An aspartate, set between a leucine and a threonine on an exposed strand, marks this site on a DUF4354 family protein from Pseudomonas aeruginosa. The binder is a nanobody, numbered sequentially along its chain rather than by an antibody scheme. Every structure and every statement about binding here comes from computation, not measurement.

Target sequence: PPAISRFFTLLPLGISHPLSVFARQGDKGSVSVGDKHFRTQAFKVRLVNAAKSEISLKNSCLVAQSAAGQSFRLDTVDEELTADTLKPGASVEGDAIFASEDDAVYGASLVRLSDRCK

Starting nanobody: QVQLVETGGGLVQAGGSLRLSCAASGRKIRSMLIAWFRQAPGTEREFVALINASRTIDYADSVKGRFVISRDNDKNMAYLQMNSLKSEDTAIYYCGAVEKLGYDAEPFQELIDYWGQGTQVTVSS

In silico complex, binder last:
């Protein structure tokens, strides 16, 4: 049978826009950097602008979150997900990779957009 | 296809400072993880510092507190500010970029997709 995708839709925190974020877990990984060992969790992410007006993404960033509320910041992301704007009815899709120094990132189950990226 | 060019190397006395620049062209680097490595003669390339797409930073223990990595995504640039330089910092410094992290359990160096040609830093006495 085909794989069942699970997507989570969140309203943007601090922004009242009809942008939908869909995400499903992808591959797990790990990377050794010097004496440290980072764990990585990929998500396939789709951003959908269902509104009738263009939405700016310029100051937005993707954040992964566990059910317990721990947040994980983006490590790398496909270029398609870095668009500055999204036209009405348009969507973009790509991989986003999040990391933690321990295996906490493997518990990430949600992806959301944040306006607190600096 | 991304091209990386390092500048800012040179000769400096111990205790001095240098600022290295990594200019990227071909594609925007805002989506990527950027890292600096260095290689002294007769040694393997060693990790120095990294900054990921969300600006999370990590340093090798040998440079922590003395070096500062940063990026300017609008200018498609990354930087390495090197302070309190020591003779053991003498090396060719390389800028590297990772397009997509997290598939493999490979050493980080092997995940670098694009390398610059390097810039020489020489710290005298």
């Amino acid at each position: 049978p085909p794989a069942i995708s699970r997507f989570f839709t969140l309203l943007p925190l601090g922004i009242s826009h009809p942008l939908s974020v869909f995400a499903r877990q992808g591959d797990k990984g790990s990377v050794s950097v010097g004496d440290k060992h980072f764990r990585t969790q990929a998500f396939k992410v789709r951003l959908v602008n269902a509104a009738k007006s263009e939405i700016s993404l310029k100051n937005s960033c993707l954040v992964a979150q566990s059910a317990a509320g721990q947040s994980f910041r983006l490590d790398t992301v496909d270029e398609e997900l870095t668009a500055d704007t999204l036209k009405p009815g348009a969507s973009v899709e790509g991989d986003a990779i999040f990391a933690s120094e321990d295996d906490a990132v493997y518990g990430a189950s949600l992806v959301r957009l944040s306006d607190r990226c600096k | 296809q991304v091209q990386l060019v390092e500048t800012g190397g040179g000769l400096v006395q111990a205790g001095g400072s240098l600022r290295l620049s990594c200019a990227a062209s071909g594609r925007k680097i805002r989506s990527m993880l950027i890292a600096w490595f260095r290689q002294a003669p007769g040694t393997e390339r060693e990790f120095v510092a990294l900054i990921n797409a969300s600006r999370t930073i990590d340093y090798a223990d040998s440079v922590k507190g003395r070096f500062v990595i940063s990026r300017d995504n609008d200018k498609n640039m990354a930087y390495l500010q090197m302070n309190s330089l020591k003779s053991e910092d003498t090396a060719i410094y390389y800028c590297g970029a990772v397009e997509k992290l997290g598939y493999d359990a490979e050493p980080f160096q092997e995940l670098i997709d694009y390398w610059g040609q390097g810039t020489q830093v020489t710290v005298s006495s």

The aspartate is target Asp75, and the nanobody's CDR2 loop lies along its strand. CDR1 reaches target Val77, Glu79 and Asp84, while CDR3 covers target Val31 and Val33. Each step mutates the current lead, initially the starting nanobody, and is compared with it.

What happens with Ser54Pro, in CDR2?

Result: Computed binding goes down sharply. Binder Ser54 rests against target Arg73 and Leu74 and hydrogen bonds to the Leu74 backbone through both its main chain and its side chain. Proline has neither an amide hydrogen nor a hydroxyl, which probably explains why no reliable complex emerges.

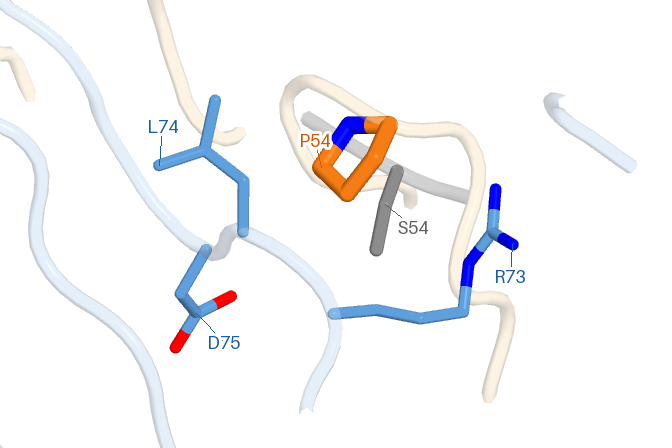
Ser54Pro beside target Arg73, Leu74 and Asp75, with the old side chain gray, the new one orange and target residues blue. Here and below, any dashes link polar atoms that lie close in one sampled model; some don't hold up in repeat predictions, and the text doesn't count them.

What if Ser54Pro comes with Arg27Val in CDR1 and Glu99Gly and Phe108Ile in CDR3?

Result: Predicted affinity is far lower. The model cannot place this nanobody convincingly. In the lead, binder Arg27 forms a salt bridge with target Glu79, Phe108 covers target Val31 and Val33, and Glu99 is peripheral. The proline is damaging enough alone, so the other mutations cannot be judged.

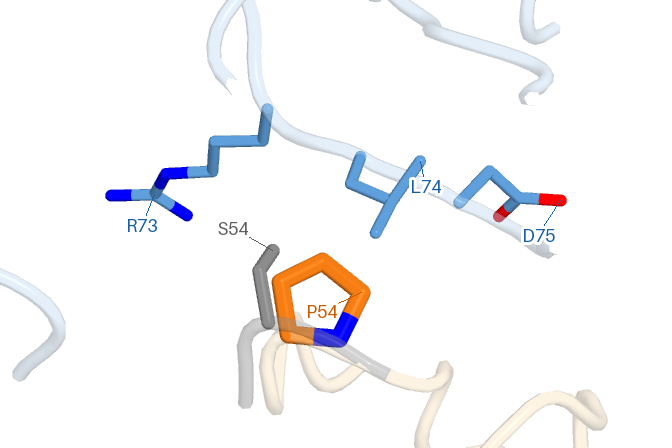
Ser54Pro with target Arg73, Leu74 and Asp75.

How do Asn52Trp in CDR2 and Tyr103Phe in CDR3 fare together?

Result: The pair is expected to hurt. Binder Asn52 hydrogen bonds to target Asp75 and the Leu74 backbone. Tryptophan gives up those bonds while leaning on target Phe38, Asp75 and Ala99. Binder Phe103 keeps the tyrosine's contact with target Asp27 and adds Lys28, but binder Leu101 loses target Val31 and Thr40. Lost polar bonds are a plausible cause, though neither mutation is isolated.

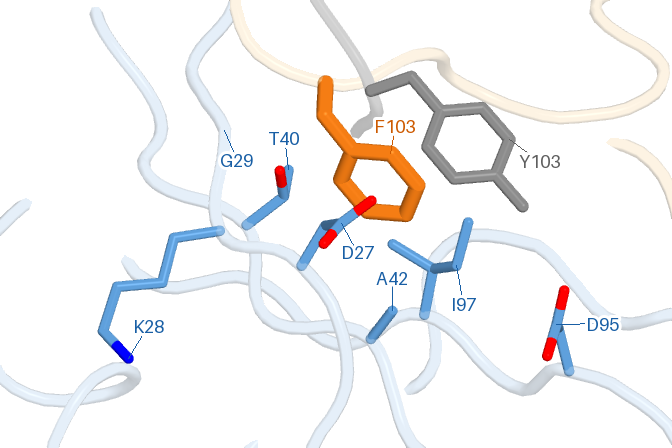
Tyr103Phe among target residues including Asp27, Lys28 and Gly29.

What does Asn52Phe do alone?

Result: It is predicted to diminish binding. The ring lies against target Phe38 and Asp75 but cannot make asparagine's hydrogen bonds. As with tryptophan, extra surface seems poor compensation for leaving a carboxylate and a backbone group without their partner.

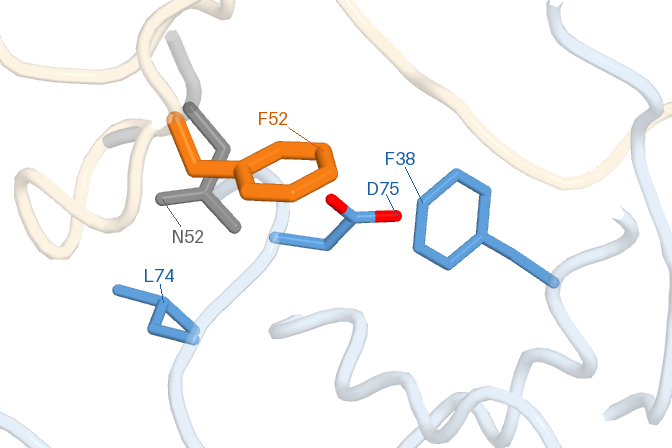
Asn52Phe near target Phe38, Leu74 and Asp75.

What comes of Leu50Phe and Ser54Ile in CDR2, with Lys100Asn and Pro107His in CDR3?

Result: Computed binding falls steeply, and no trustworthy arrangement is found. The set removes the hydroxyl of binder Ser54 and the charge of Lys100, which bridges target Asp78 and Asp95. It also enlarges binder Leu50, which sits on target Val33, and replaces Pro107, which only grazes target Ser32. The blame cannot be divided.

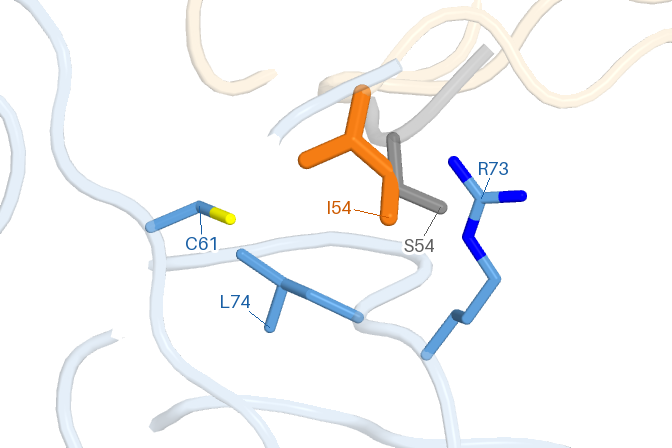
Ser54Ile beside target Cys61, Arg73 and Leu74.

How does the lead respond to Ser31Leu in CDR1, Ser54Met and Asp58Gln in CDR2, and Glu99His in CDR3?

Result: This combination is expected to hurt badly. With no dependable complex, only the old contacts offer clues. Binder Ser31 and Ser54 lie against the target backbone at Val77 and Leu74, where larger side chains may not fit. Binder Asp58 gives up the charge that pairs with target Lys36, while Glu99 has little contact to lose.

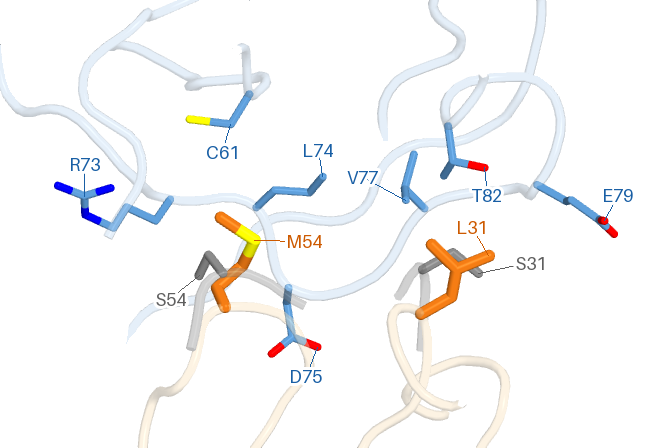
Ser54Met and Ser31Leu along target Arg73, Leu74, Asp75 and Val77.

What about Arg30Lys in CDR1 with Asp104Gly in CDR3?

Result: Predicted affinity is much higher, and this becomes the current lead. Binder Lys30 keeps arginine's salt bridge to target Asp84 and its contact with Thr82, and adds a hydrogen bond to the Thr82 backbone. Binder position 104 just brushes target Ser30 before and after. Glycine may relax the loop or remove an unwelcome charge near an acidic surface, but either mutation could carry the gain.

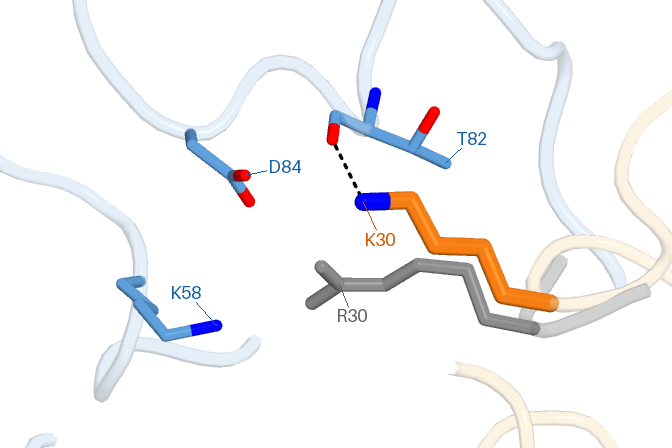
Arg30Lys with target Lys58, Thr82 and Asp84.

How does Asn52Thr fare in CDR2?

Result: Computed binding goes up, and the threonine is carried forward. In the current lead, binder Asn52 hydrogen bonds to target Asp75 but no longer to Leu74. Threonine bonds to the Leu74 backbone instead and still touches Asp75, which binder Leu33 now also contacts. Set beside the aromatic variants, this suggests that the position suits a small hydrogen-bonding side chain.

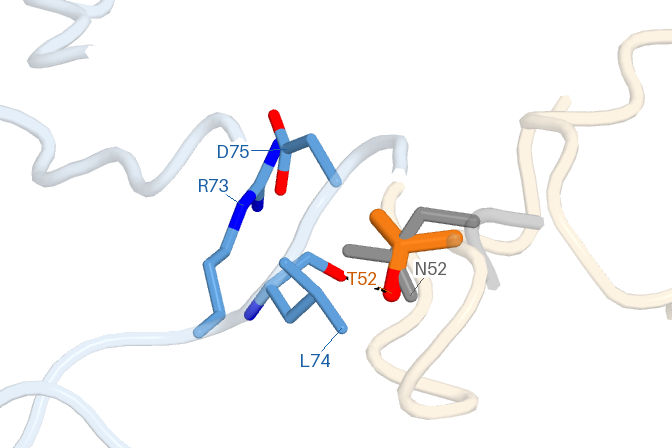
Asn52Thr next to target Arg73, Leu74 and Asp75.

What do Glu106Arg and Leu111Tyr do in CDR3?

Result: Predicted affinity is essentially unchanged, so the lead stays. Binder Arg106 keeps a backbone pairing with target Ser32 and adds one with Ser30, while Tyr111 covers target Val31 as leucine does. Elsewhere, binder Leu50 leaves target Val33 and binder Asp58 loses its salt bridge to target Lys36. Gains and losses may cancel.

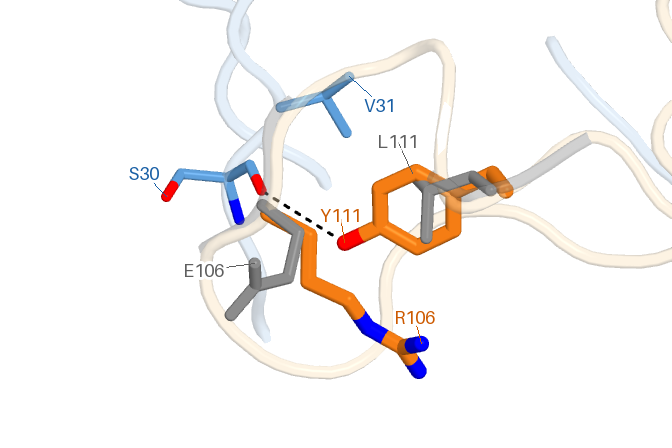
Glu106Arg and Leu111Tyr near target Ser30 and Val31.

What if Glu106Arg and Leu111Tyr are joined by Pro107Thr and Phe108Leu?

Result: The set is predicted to boost binding, and all four enter the current lead. Binder Arg106 again pairs with target Ser30 and Ser32, and Tyr111 now hydrogen bonds to the Ser30 backbone. Binder Leu108 retains phenylalanine's contacts with target Val31, Ser32 and Val33, while Thr107 stays marginal. Comparison with the previous step points to position 107, 108 or both, perhaps by letting the loop settle against the strand.

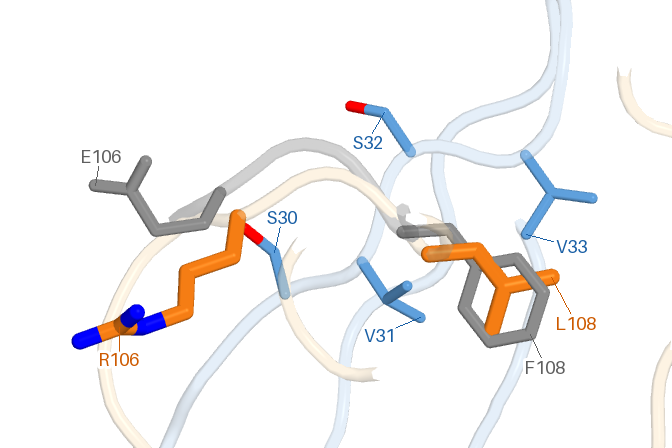
Phe108Leu and Glu106Arg along target Ser30, Val31, Ser32 and Val33.

What follows from Ser31Asn, Met32Tyr and Leu33Asn in CDR1, plus Gly102Asn in CDR3?

Result: Computed binding drops heavily, leaving no credible docked structure. Of these binder residues, only Ser31 makes firm contact, at target Val77. Met32 and Leu33 skim target Asp75, and Gly102 lies near target Gly29 and Thr40. They may support the loop shapes, but the contacts do not identify a cause.

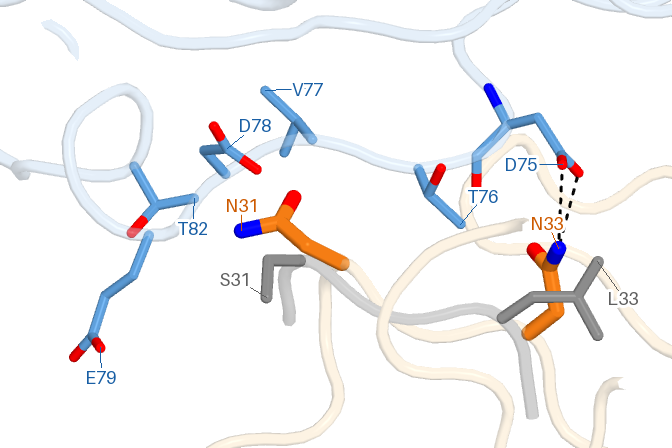
Ser31Asn and Leu33Asn beside target Asp75, Thr76 and Val77.

What is the effect of Arg106Thr in CDR3?

Result: Computed binding holds steady, and arginine stays. Binder Thr106 keeps the backbone pairing with target Ser32, although both it and binder Tyr111 lose their bonds to target Ser30. Binder Ala53 gains a backbone bond to target Leu74. Position 106 works through its main chain, which may explain the tolerance.

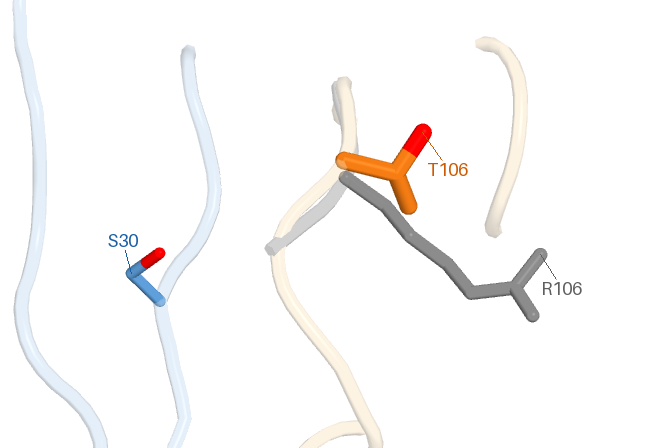
Arg106Thr next to target Ser30.

What does Ser31Lys do in CDR1?

Result: It is expected to hurt. Binder Lys31 keeps serine's contacts with target Val77 and adds a salt bridge to target Glu79, but the framework bridge from binder Asp74 to target Lys58 disappears. The longer side chain may shift the nanobody, and an exposed ion pair often earns little because both charges must shed water.

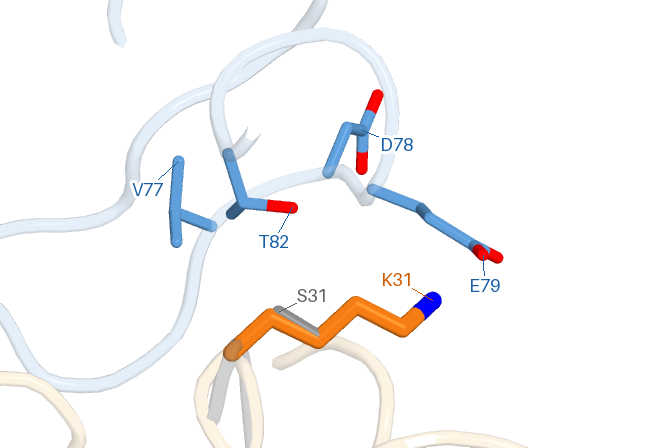
Ser31Lys near target Val77, Asp78, Glu79 and Thr82.

How do Ser31Gly and Leu33Phe in CDR1 fare with Ala105Leu and Arg106Ile in CDR3?

Result: Predicted affinity is lower. Binder Gly31 keeps the backbone bond to target Val77 but no longer packs against it. Binder Phe33 gains contact with target Phe38 and Asp75, Leu105 with target Ser30, and Ile106 preserves its backbone pairing. Meanwhile binder Leu50 and Leu101 lose target Val33 and Val31, and binder Asp58 loses its bridge to target Arg73. The added bulk may displace better contacts.

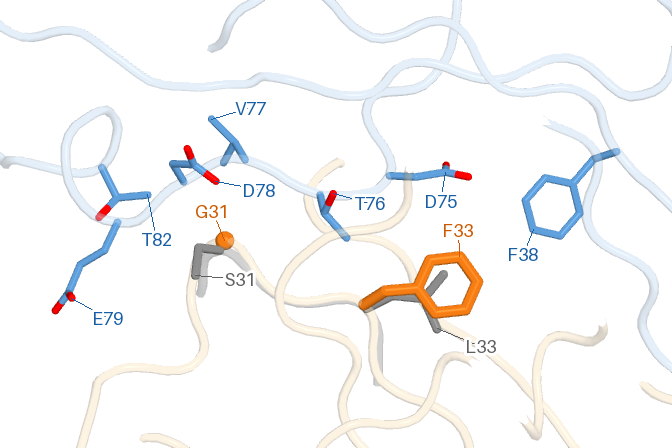
Ser31Gly and Leu33Phe with target Phe38, Asp75 and Val77.

What if Ser31Lys is paired with Tyr111Trp in CDR3?

Result: Computed binding goes down. Binder Trp111 reproduces tyrosine's contacts with target Ser30 and Val31. Binder Lys31 again reaches target Glu79, and binder Asp74 again loses target Lys58. The resemblance to Ser31Lys alone suggests that the lysine is responsible.

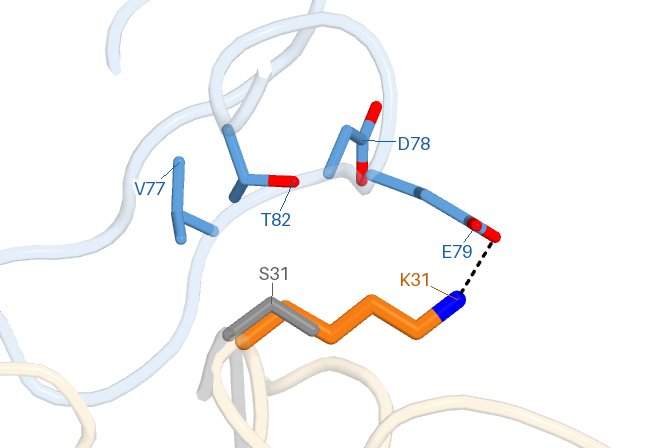
Ser31Lys with target Val77, Glu79 and Thr82.

The best design carries Arg30Lys, Asn52Thr, Asp104Gly, Glu106Arg, Pro107Thr, Phe108Leu and Leu111Tyr. Its interface is modelled confidently, and its predicted affinity is far higher than at the start.

Final nanobody: QVQLVETGGGLVQAGGSLRLSCAASGRKIKSMLIAWFRQAPGTEREFVALITASRTIDYADSVKGRFVISRDNDKNMAYLQMNSLKSEDTAIYYCGAVEKLGYGARTLQEYIDYWGQGTQVTVSS

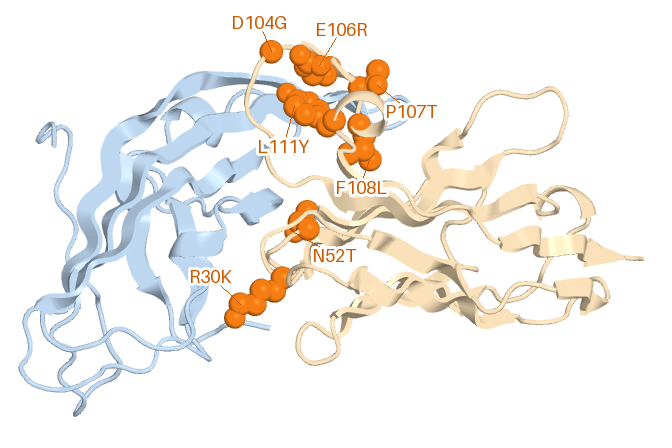
The whole final complex, with the target pale blue, the binder pale orange and side chains that differ from the start as orange spheres.

The predictions favor a binder that hydrogen bonds to the target's exposed backbone. Along target Leu74 to Val77, that means small polar residues: serine at binder positions 31 and 54, and threonine at 52. Along target Ser30 to Val33, it means backbone pairing from binder 104, 106 and 108, with tolerance for different side chains at 106. Binder Phe47, Leu50, Leu101, Leu108 and Tyr111 provide hydrophobic cover for the two target valines there.

Complementary charges surround these contacts, though none is tested alone. Binder Arg27 meets target Glu79, Lys30 meets target Asp84, Lys100 meets target Asp78 and Asp95, and Asp58 meets target Lys36 and Arg73. The predictions argue against proline at binder 54, aromatic rings at 52 and lysine at 31, even though the rings add packing and the lysine adds a salt bridge.